Designing a nanobody against a Nocardioides HPF/RaiA protein

The surface this nanobody covers is a set of strands and an adjoining loop, with acidic and basic side chains lying close together. It belongs to an HPF/RaiA family ribosome-associated protein from Nocardioides. Every structure and binding outcome here is a computational prediction, not a measurement.

Target sequence: MEIQINADKHVAVDDQLRDRVREELDSVLAHVEHTVTRVEVHFRDDSPVRAVGPHIRCLLEARPSGREPVTVEAIAATATEALVGARHKLEARLQHVFDRVGATRLRATIRGR

Starting nanobody: QVQLVESGGGLVQPGGSLRLSCAASGFTLSGYMVNWYRQVPGQGLEWVTSIYVDGDTNYADSVKGRFTVSRDNPKSTVSLQMNSLKPEDTGVYYCMARYRFYADLLHWGQGTQVTVSS

Computed backbone of the complex, before any changes:
Amino acid sequence: MEIQINADKHVAVDDQLRDRVREELDSVLAHVEHTVTRVEVHFRDDSPVRAVGPHIRCLLEARPSGREPVTVEAIAATATEALVGARHKLEARLQHVFDRVGATRLRATIRGR
Amino acid sequence: QVQLVESGGGLVQPGGSLRLSCAASGFTLSGYMVNWYRQVPGQGLEWVTSIYVDGDTNYADSVKGRFTVSRDNPKSTVSLQMNSLKPEDTGVYYCMARYRFYADLLHWGQGTQVTVSS
């Protein structure tokens, strides 16, 4: 699974955030790693001029083989919170996309454990 | 004044070929991924293919091996080569460009009719 992380100039992506991105996405993508080989992650500061505190946006784009790309996003006060919100949305969207084709494979993977 | 325009549609016999073009004006496609969709009258849009900013491509199973998408960033165009056309490929073909990092920054073309008739 390839995870690519980008950010605009106003959001710092240090090693701690990179580790958190991997942790959050590994749990979701473990069941689809054969079909989804790449996820792009993008953070940006989307704060309105009049906002109290930062509004960080995290966008996730997954590229499922043979399927339309799945793009989700969430906004939160911190990059980590935005990431967690976007991960929840990605998990829900990927389950829906693969119910027709990947559902049997996912069940077989977790069967008997 | 930002605009995507599809062209190259037409009437073709089964087994024939068409090459569609999606051209941007007022902006460049270099930072955009591009999707092709098609619509049969009375039905929703069907995703056909994607070409990403990095040049990676993906195809619906129904067109894989017959259709090839490509991009020419200096010319701000994306092309869809459609070979071995079938009556099931008939529809209005739309391109949509989405900026890589902004889910809501996207542009739709007006569509071009493709008719595959025996």
């Amino acid at each position: 699974m390839e995870i690519q992380i980008n950010a605009d100039k106003h959001v710092a992506v240090d090693d701690q955030l990179r580790d958190r991105v991997r942790e959050e996405l590994d749990s979701v993508l473990a069941h689809v790693e054969h079909t989804v080989t790449r996820v792009e992650v993008h953070f940006r500061d989307d704060s309105p001029v009049r906002a109290v505190g930062p509004h960080i946006r995290c966008l996730l784009e997954a590229r499922p083989s043979g399927r339309e790309p799945v793009t989700v996003e969430a906004i939160a006060a911190t990059a980590t919170e935005a990431l967690v919100g976007a991960r929840h949305k990605l998990e829900a969207r990927l389950q829906h996309v693969f119910d027709r084709v990947g559902a049997t494979r996912l069940r077989a993977t977790i069967r008997g454990r | 004044q930002v605009q995507l325009v599809e062209s190259g549609g037409g009437l073709v016999q089964p087994g024939g070929s068409l090459r569609l073009s999606c051209a941007a004006s007022g902006f460049t496609l270099s930072g955009y991924m591009v999707n092709w969709y098609r619509q049969v009258p009375g039905q929703g849009l069907e995703w056909v293919t994607s070409i990403y900013v990095d040049g990676d491509t993906n195809y619906a199973d129904s067109v894989k091996g017959r259709f090839t998408v490509s991009r020419d960033n200096p010319k701000s165009t994306v092309s869809l080569q459609m070979n071995s056309l079938k009556p099931e490929d008939t529809g209005v073909y739309y391109c949509m460009a989405r900026y890589r990092f902004y889910a809501d920054l996207l542009h739709w073309g007006q569509g071009t009719q493709v008719t595959v008739s025996s």

Residues are numbered sequentially along each chain, without an antibody numbering scheme. The target's strands contribute N6, R38, E40, H42, R44, E61, R63, P64 and T71, and its loop runs from S65 to P69. Each variant carries one replacement in the binder and is compared with the current lead, the best design so far, which is initially the starting nanobody.

Does F101I, in CDR3, bring about stronger predicted binding than that of the current lead?

Result: No, predicted binding weakens greatly. F101 packs against target N6 and H42, and its backbone hydrogen-bonds to target R44. With isoleucine, no reliable pose emerges. A branched aliphatic side chain may be a poor substitute for a flat ring here.

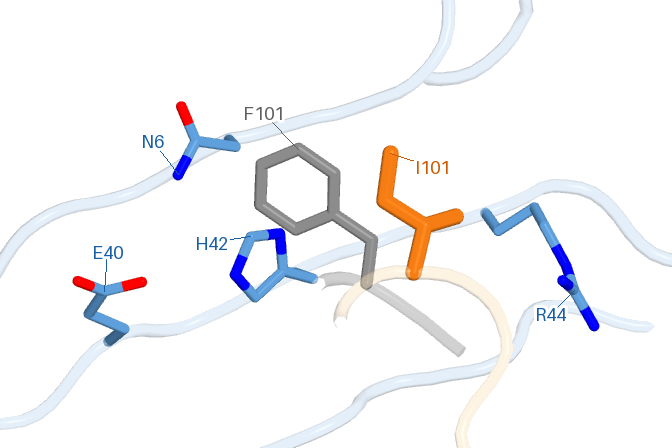
F101I beside target N6, E40, H42 and R44, with the old side chain gray, the new one orange and target residues blue. Only one of the repeated predictions is pictured each time, with dashes for its possible hydrogen bonds; some don't hold up in repeat predictions, and the text doesn't count them.

Could D54P, in CDR2, give the binder a tighter modelled hold on the target?

Result: No, the modelled hold is far looser. D54 forms salt bridges with target R38 and R63, despite lying near the like-charged E40. The variant cannot be placed with confidence. Proline removes the charge and restricts the backbone, and either effect could be responsible.

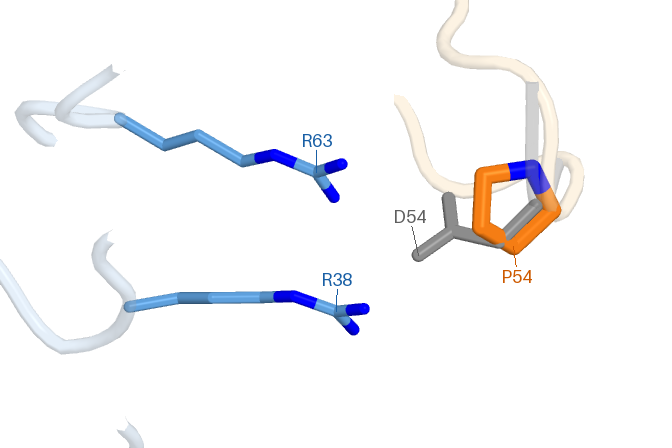
D54P, overlaid on the earlier design's pose, with target R38 and R63.

Does F101Y hurt predicted binding to the target?

Result: No, it is predicted to help, and this variant becomes the current lead. Tyrosine keeps the packing on target H42 and the backbone hydrogen bond to R44, though not the contact with N6. Binder R100 also stops crowding the like-charged target R38. Keeping the ring while easing that repulsion may explain the gain.

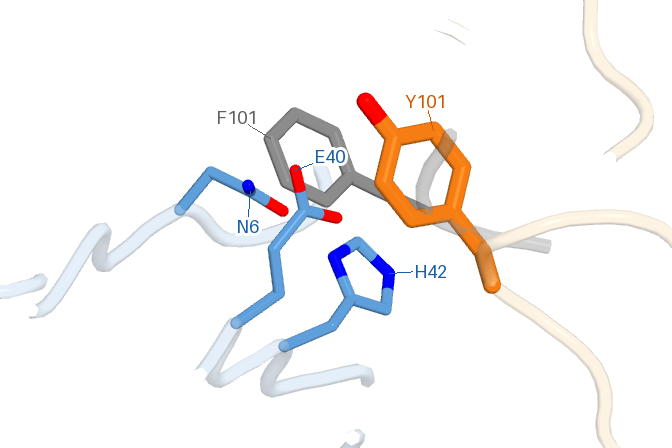
F101Y with target N6, E40 and H42.

Would you expect Y59S, in CDR2, to destabilise the complex?

Result: Yes, the complex is predicted to be less stable. Both tyrosine and serine only graze target G66, but binder R98 loses its hydrogen bond to target T71. The local contacts do not explain this, so the effect may be indirect.

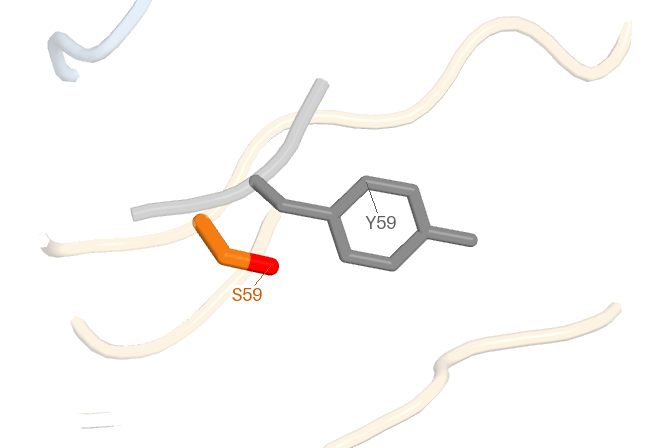
Y59S, with no target residue near enough to be drawn.

Does Y102W, in CDR3, strengthen predicted binding?

Result: No, predicted binding is much weaker. Y102 rests on target R44, while tryptophan also reaches R57 and L59. Neighbouring binder Y101 gains contacts with target E40, L59 and E61 but loses its backbone hydrogen bond to R44, and binder A103 leaves target E73. The larger ring seems to rearrange CDR3 at a cost the added contacts cannot repay.

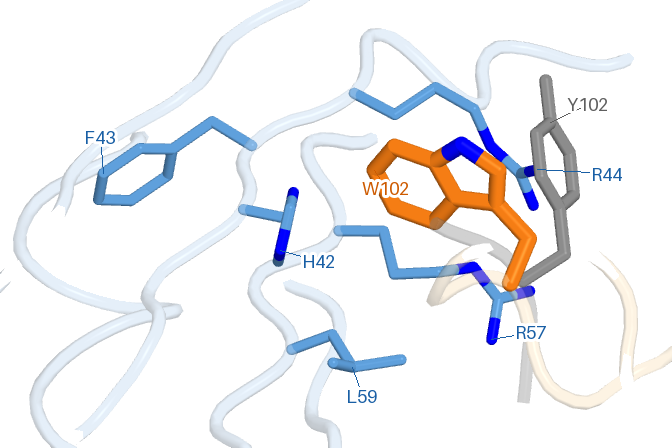
Y102W with target H42, F43, R44, R57 and L59.

Could A103Y, also in CDR3, tighten the modelled hold?

Result: No, the modelled hold stays similar, and the current lead remains. Alanine packs against target E73, and tyrosine covers T71 as well. However, binder R98 loses both its hydrogen bond and its packing with T71, so gain and loss plausibly cancel.

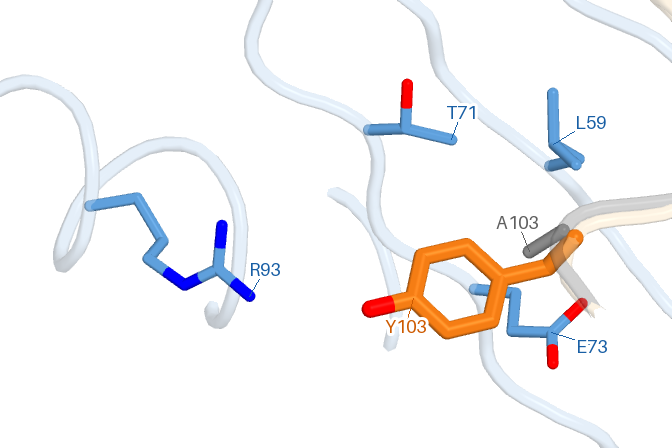
A103Y with target L59, T71, E73 and R93.

Is R98L, in CDR3, predicted to harm binding?

Result: Yes, predicted binding suffers badly. R98 makes a salt bridge with target E61 and a hydrogen bond to T71. Leucine preserves only the packing on T71, and the binder shifts position. This polar patch appears to need more than hydrophobic contact.

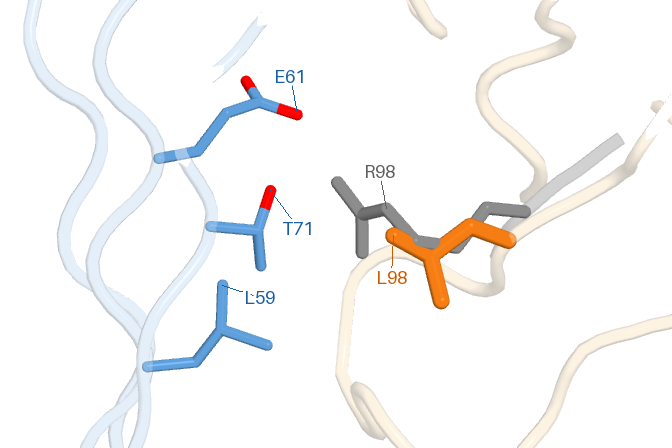
R98L with target L59, E61 and T71.

Would you expect M33R, in CDR1, to make the complex less stable?

Result: No, the complex is predicted to be stabilised, and the current lead now carries R33 and Y101. Methionine simply packs against target P69. Arginine does so too, while adding a salt bridge to E61 and taking over the T71 hydrogen bond from binder R98. Binder W47 gains packing on target P69, and binder R100 on target H42. Arginine's long stem and charged tip seem to suit a proline flanked by polar groups.

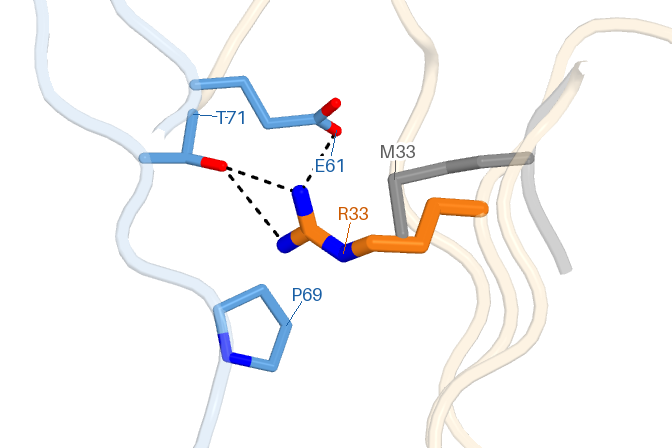
M33R with target E61, P69 and T71.

Does R33S bring about stronger predicted binding?

Result: No, predicted binding falls sharply. The contacts with target E61, P69 and T71 disappear, and the binder adopts a different pose in which serine hydrogen-bonds to target D99. This small polar residue apparently does too little to hold the original arrangement.

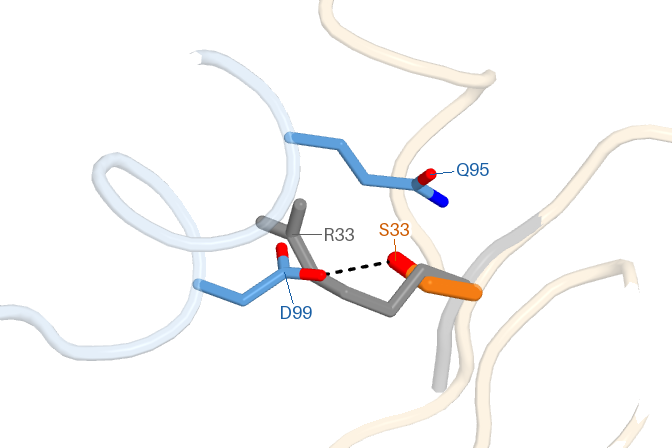
R33S, with the earlier binder overlaid on the variant's pose, near target Q95 and D99.

Could Y101L give a tighter modelled hold?

Result: No, the modelled hold loosens greatly. Leucine still touches target H42 but loses tyrosine's packing and backbone hydrogen bond with R44, and binder W47 comes off target P69. Together with the isoleucine variant, this suggests that position 101 needs an aromatic ring.

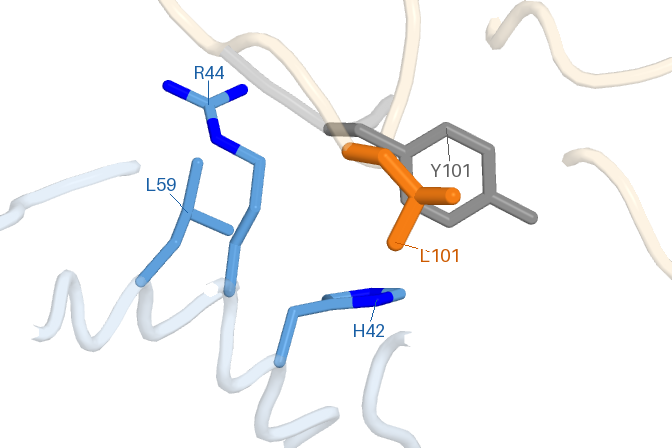
Y101L with target H42, R44 and L59.

Does Y52R, in CDR2, hurt predicted binding?

Result: Yes, predicted binding suffers severely. Y52 lies against target E61, R63 and P69, whereas the arginine variant has no dependable pose. Arginine might pair with E61, but it probably loses the ring's broad packing and brings positive charge close to R63.

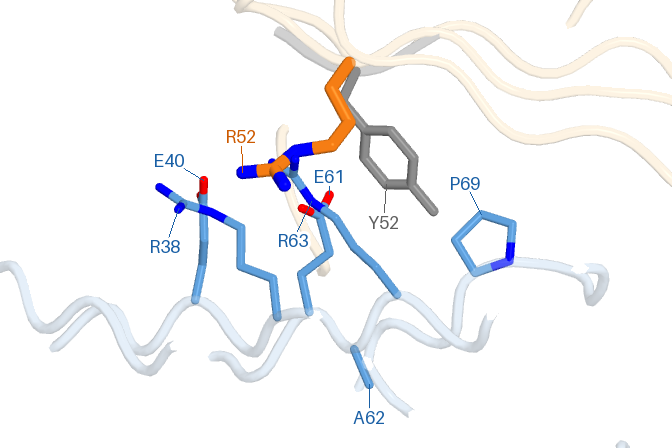
Y52R, overlaid on the earlier design's pose, with target R38, E40, E61, R63 and P69.

Would you expect D56T, in CDR2, to destabilise the complex?

Result: Yes, the predicted loss of stability is large. D56 forms a salt bridge with target R63, which neutral threonine merely brushes. Binder D54 also loses its bridge to R63, though it escapes target E40, and binder Y52 leaves target E61. The charge at 56 seems to secure the surrounding CDR2 contacts.

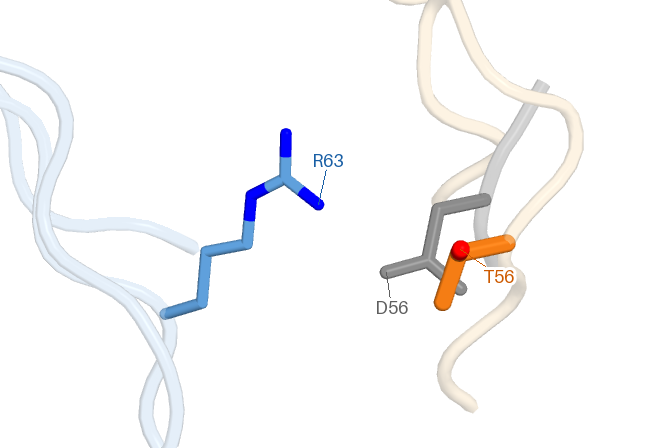
D56T with target R63.

Does N58S, in CDR2, lead to stronger predicted binding?

Result: No, predicted binding roughly matches the current lead, which stays. N58 hydrogen-bonds to the backbone of target P64, G66 and R67, while serine hardly reaches R67. Those bonds may add little overall, perhaps because water can satisfy an exposed backbone equally well.

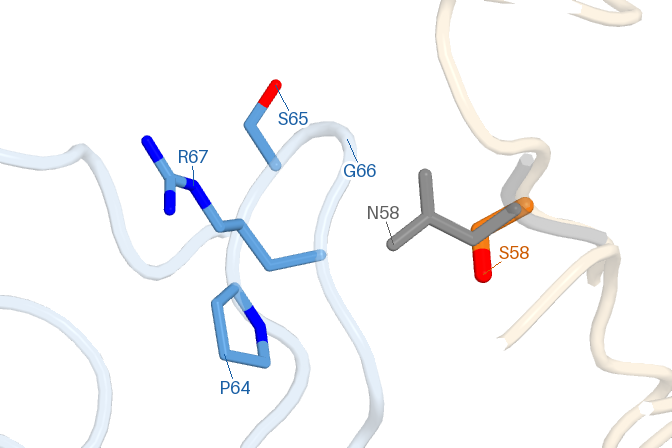
N58S with target P64, S65, G66 and R67.

Could R33Y tighten the modelled hold?

Result: No, the modelled hold is much looser. Tyrosine packs on target E61 and P69 and keeps the T71 hydrogen bond, but cannot form the salt bridge. Binder Y37 loses its packing on target E68, and binder W47 and S50 lose theirs on P69. The rigid ring may keep the target loop from settling against the nanobody.

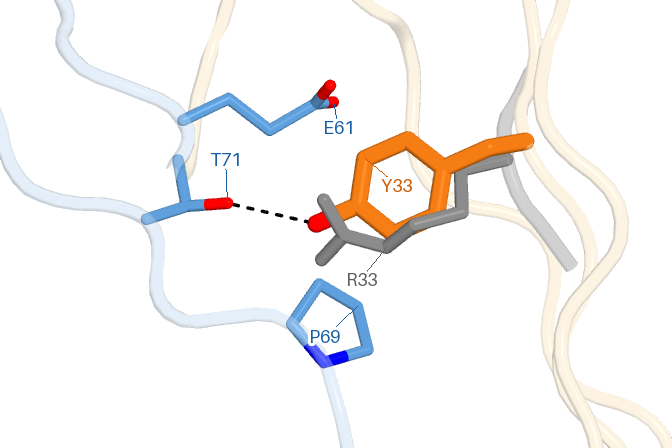
R33Y with target E61, P69 and T71.

Is R33V predicted to harm binding?

Result: No, it is essentially neutral in the prediction, and R33 stays. Valine gives up arginine's contacts and only skims target E61, while binder Y37, W47 and R100 lose some packing. However, binder R98 takes up the E61 salt bridge and T71 hydrogen bond. That likely compensates, suggesting these bonds need not come from position 33.

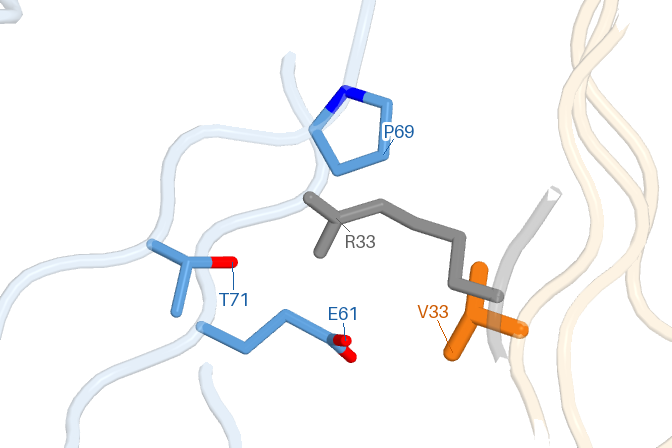
R33V with target E61, P69 and T71.

Would you expect L106E, in CDR3, to make the complex less stable?

Result: No, predicted stability stays about the same, and the current lead is kept. Neither leucine nor glutamate makes lasting contact with the target, which may be why the charge is tolerated, although the pose does move.

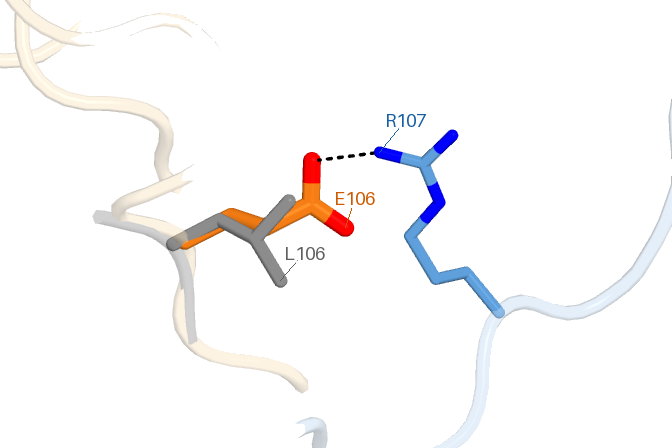
L106E, with the earlier binder overlaid on the variant's pose, near target R107.

Does R33K bring about stronger predicted binding?

Result: No, predicted binding weakens greatly. Arginine engages target E61, P69 and T71, but lysine yields no trustworthy pose. Positive charge alone is evidently insufficient. Lysine lacks arginine's broad hydrogen-bonding tip, yet so does valine, and the contacts do not explain why those replacements fare so differently.

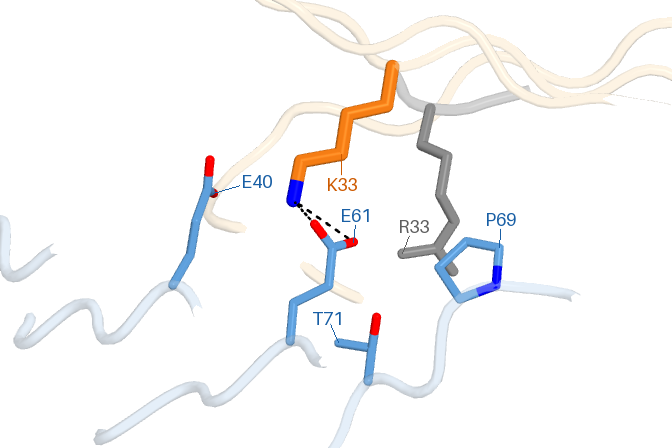
R33K with target E40, E61, P69 and T71.

Could A103Y, now made alongside R33, give a tighter modelled hold?

Result: Yes, the modelled hold is tighter, and this variant becomes the current lead. Alanine packs on target E73 and makes a backbone hydrogen bond to it. Tyrosine loses that bond but packs on both T71 and E73, while binder R100 comes off target H42. This time binder R33 supplies the T71 hydrogen bond and R98 keeps its packing, so the ring probably adds contact without the earlier cost.

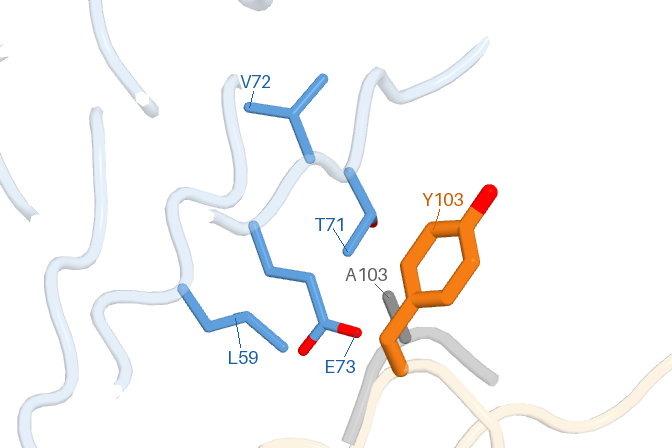
A103Y with target L59, T71, V72 and E73.

The best design overall carries M33R, F101Y and A103Y. Its interface is modelled with confidence, and it is predicted to bind far better than the starting nanobody.

Final sequence: QVQLVESGGGLVQPGGSLRLSCAASGFTLSGYRVNWYRQVPGQGLEWVTSIYVDGDTNYADSVKGRFTVSRDNPKSTVSLQMNSLKPEDTGVYYCMARYRYYYDLLHWGQGTQVTVSS

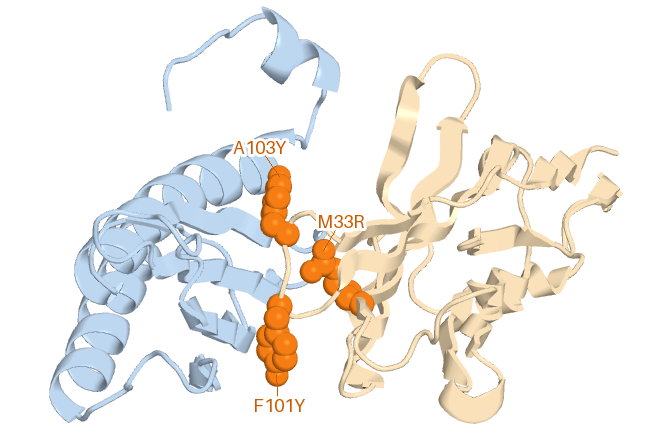
The whole final complex, with the target pale blue, the binder pale orange and side chains that differ from the start as orange spheres.

Against this target, the predictions favor matched charges with aromatic packing around them. In CDR2, aspartates at binder positions 54 and 56 face target R63, and Y52 covers target E61, R63 and P69. Target E61 and T71 want an arginine partner, best supplied by binder R33 with R98 alongside, although valine at 33 does about as well where R98 takes over. In CDR3, the predictions favor an aromatic ring at 101, preferably tyrosine, against target H42, tyrosine at 102 against R44, and tyrosine at 103 over T71 and E73 once R33 is present.

Binder positions 58 and 106 tolerate the replacements tried, while Y59 is worth keeping despite its slight contact. The predictions argue against serine, tyrosine or lysine at 33, arginine at 52, proline at 54, loss of charge at 56 or 98, branched aliphatic residues at 101, and tryptophan at 102.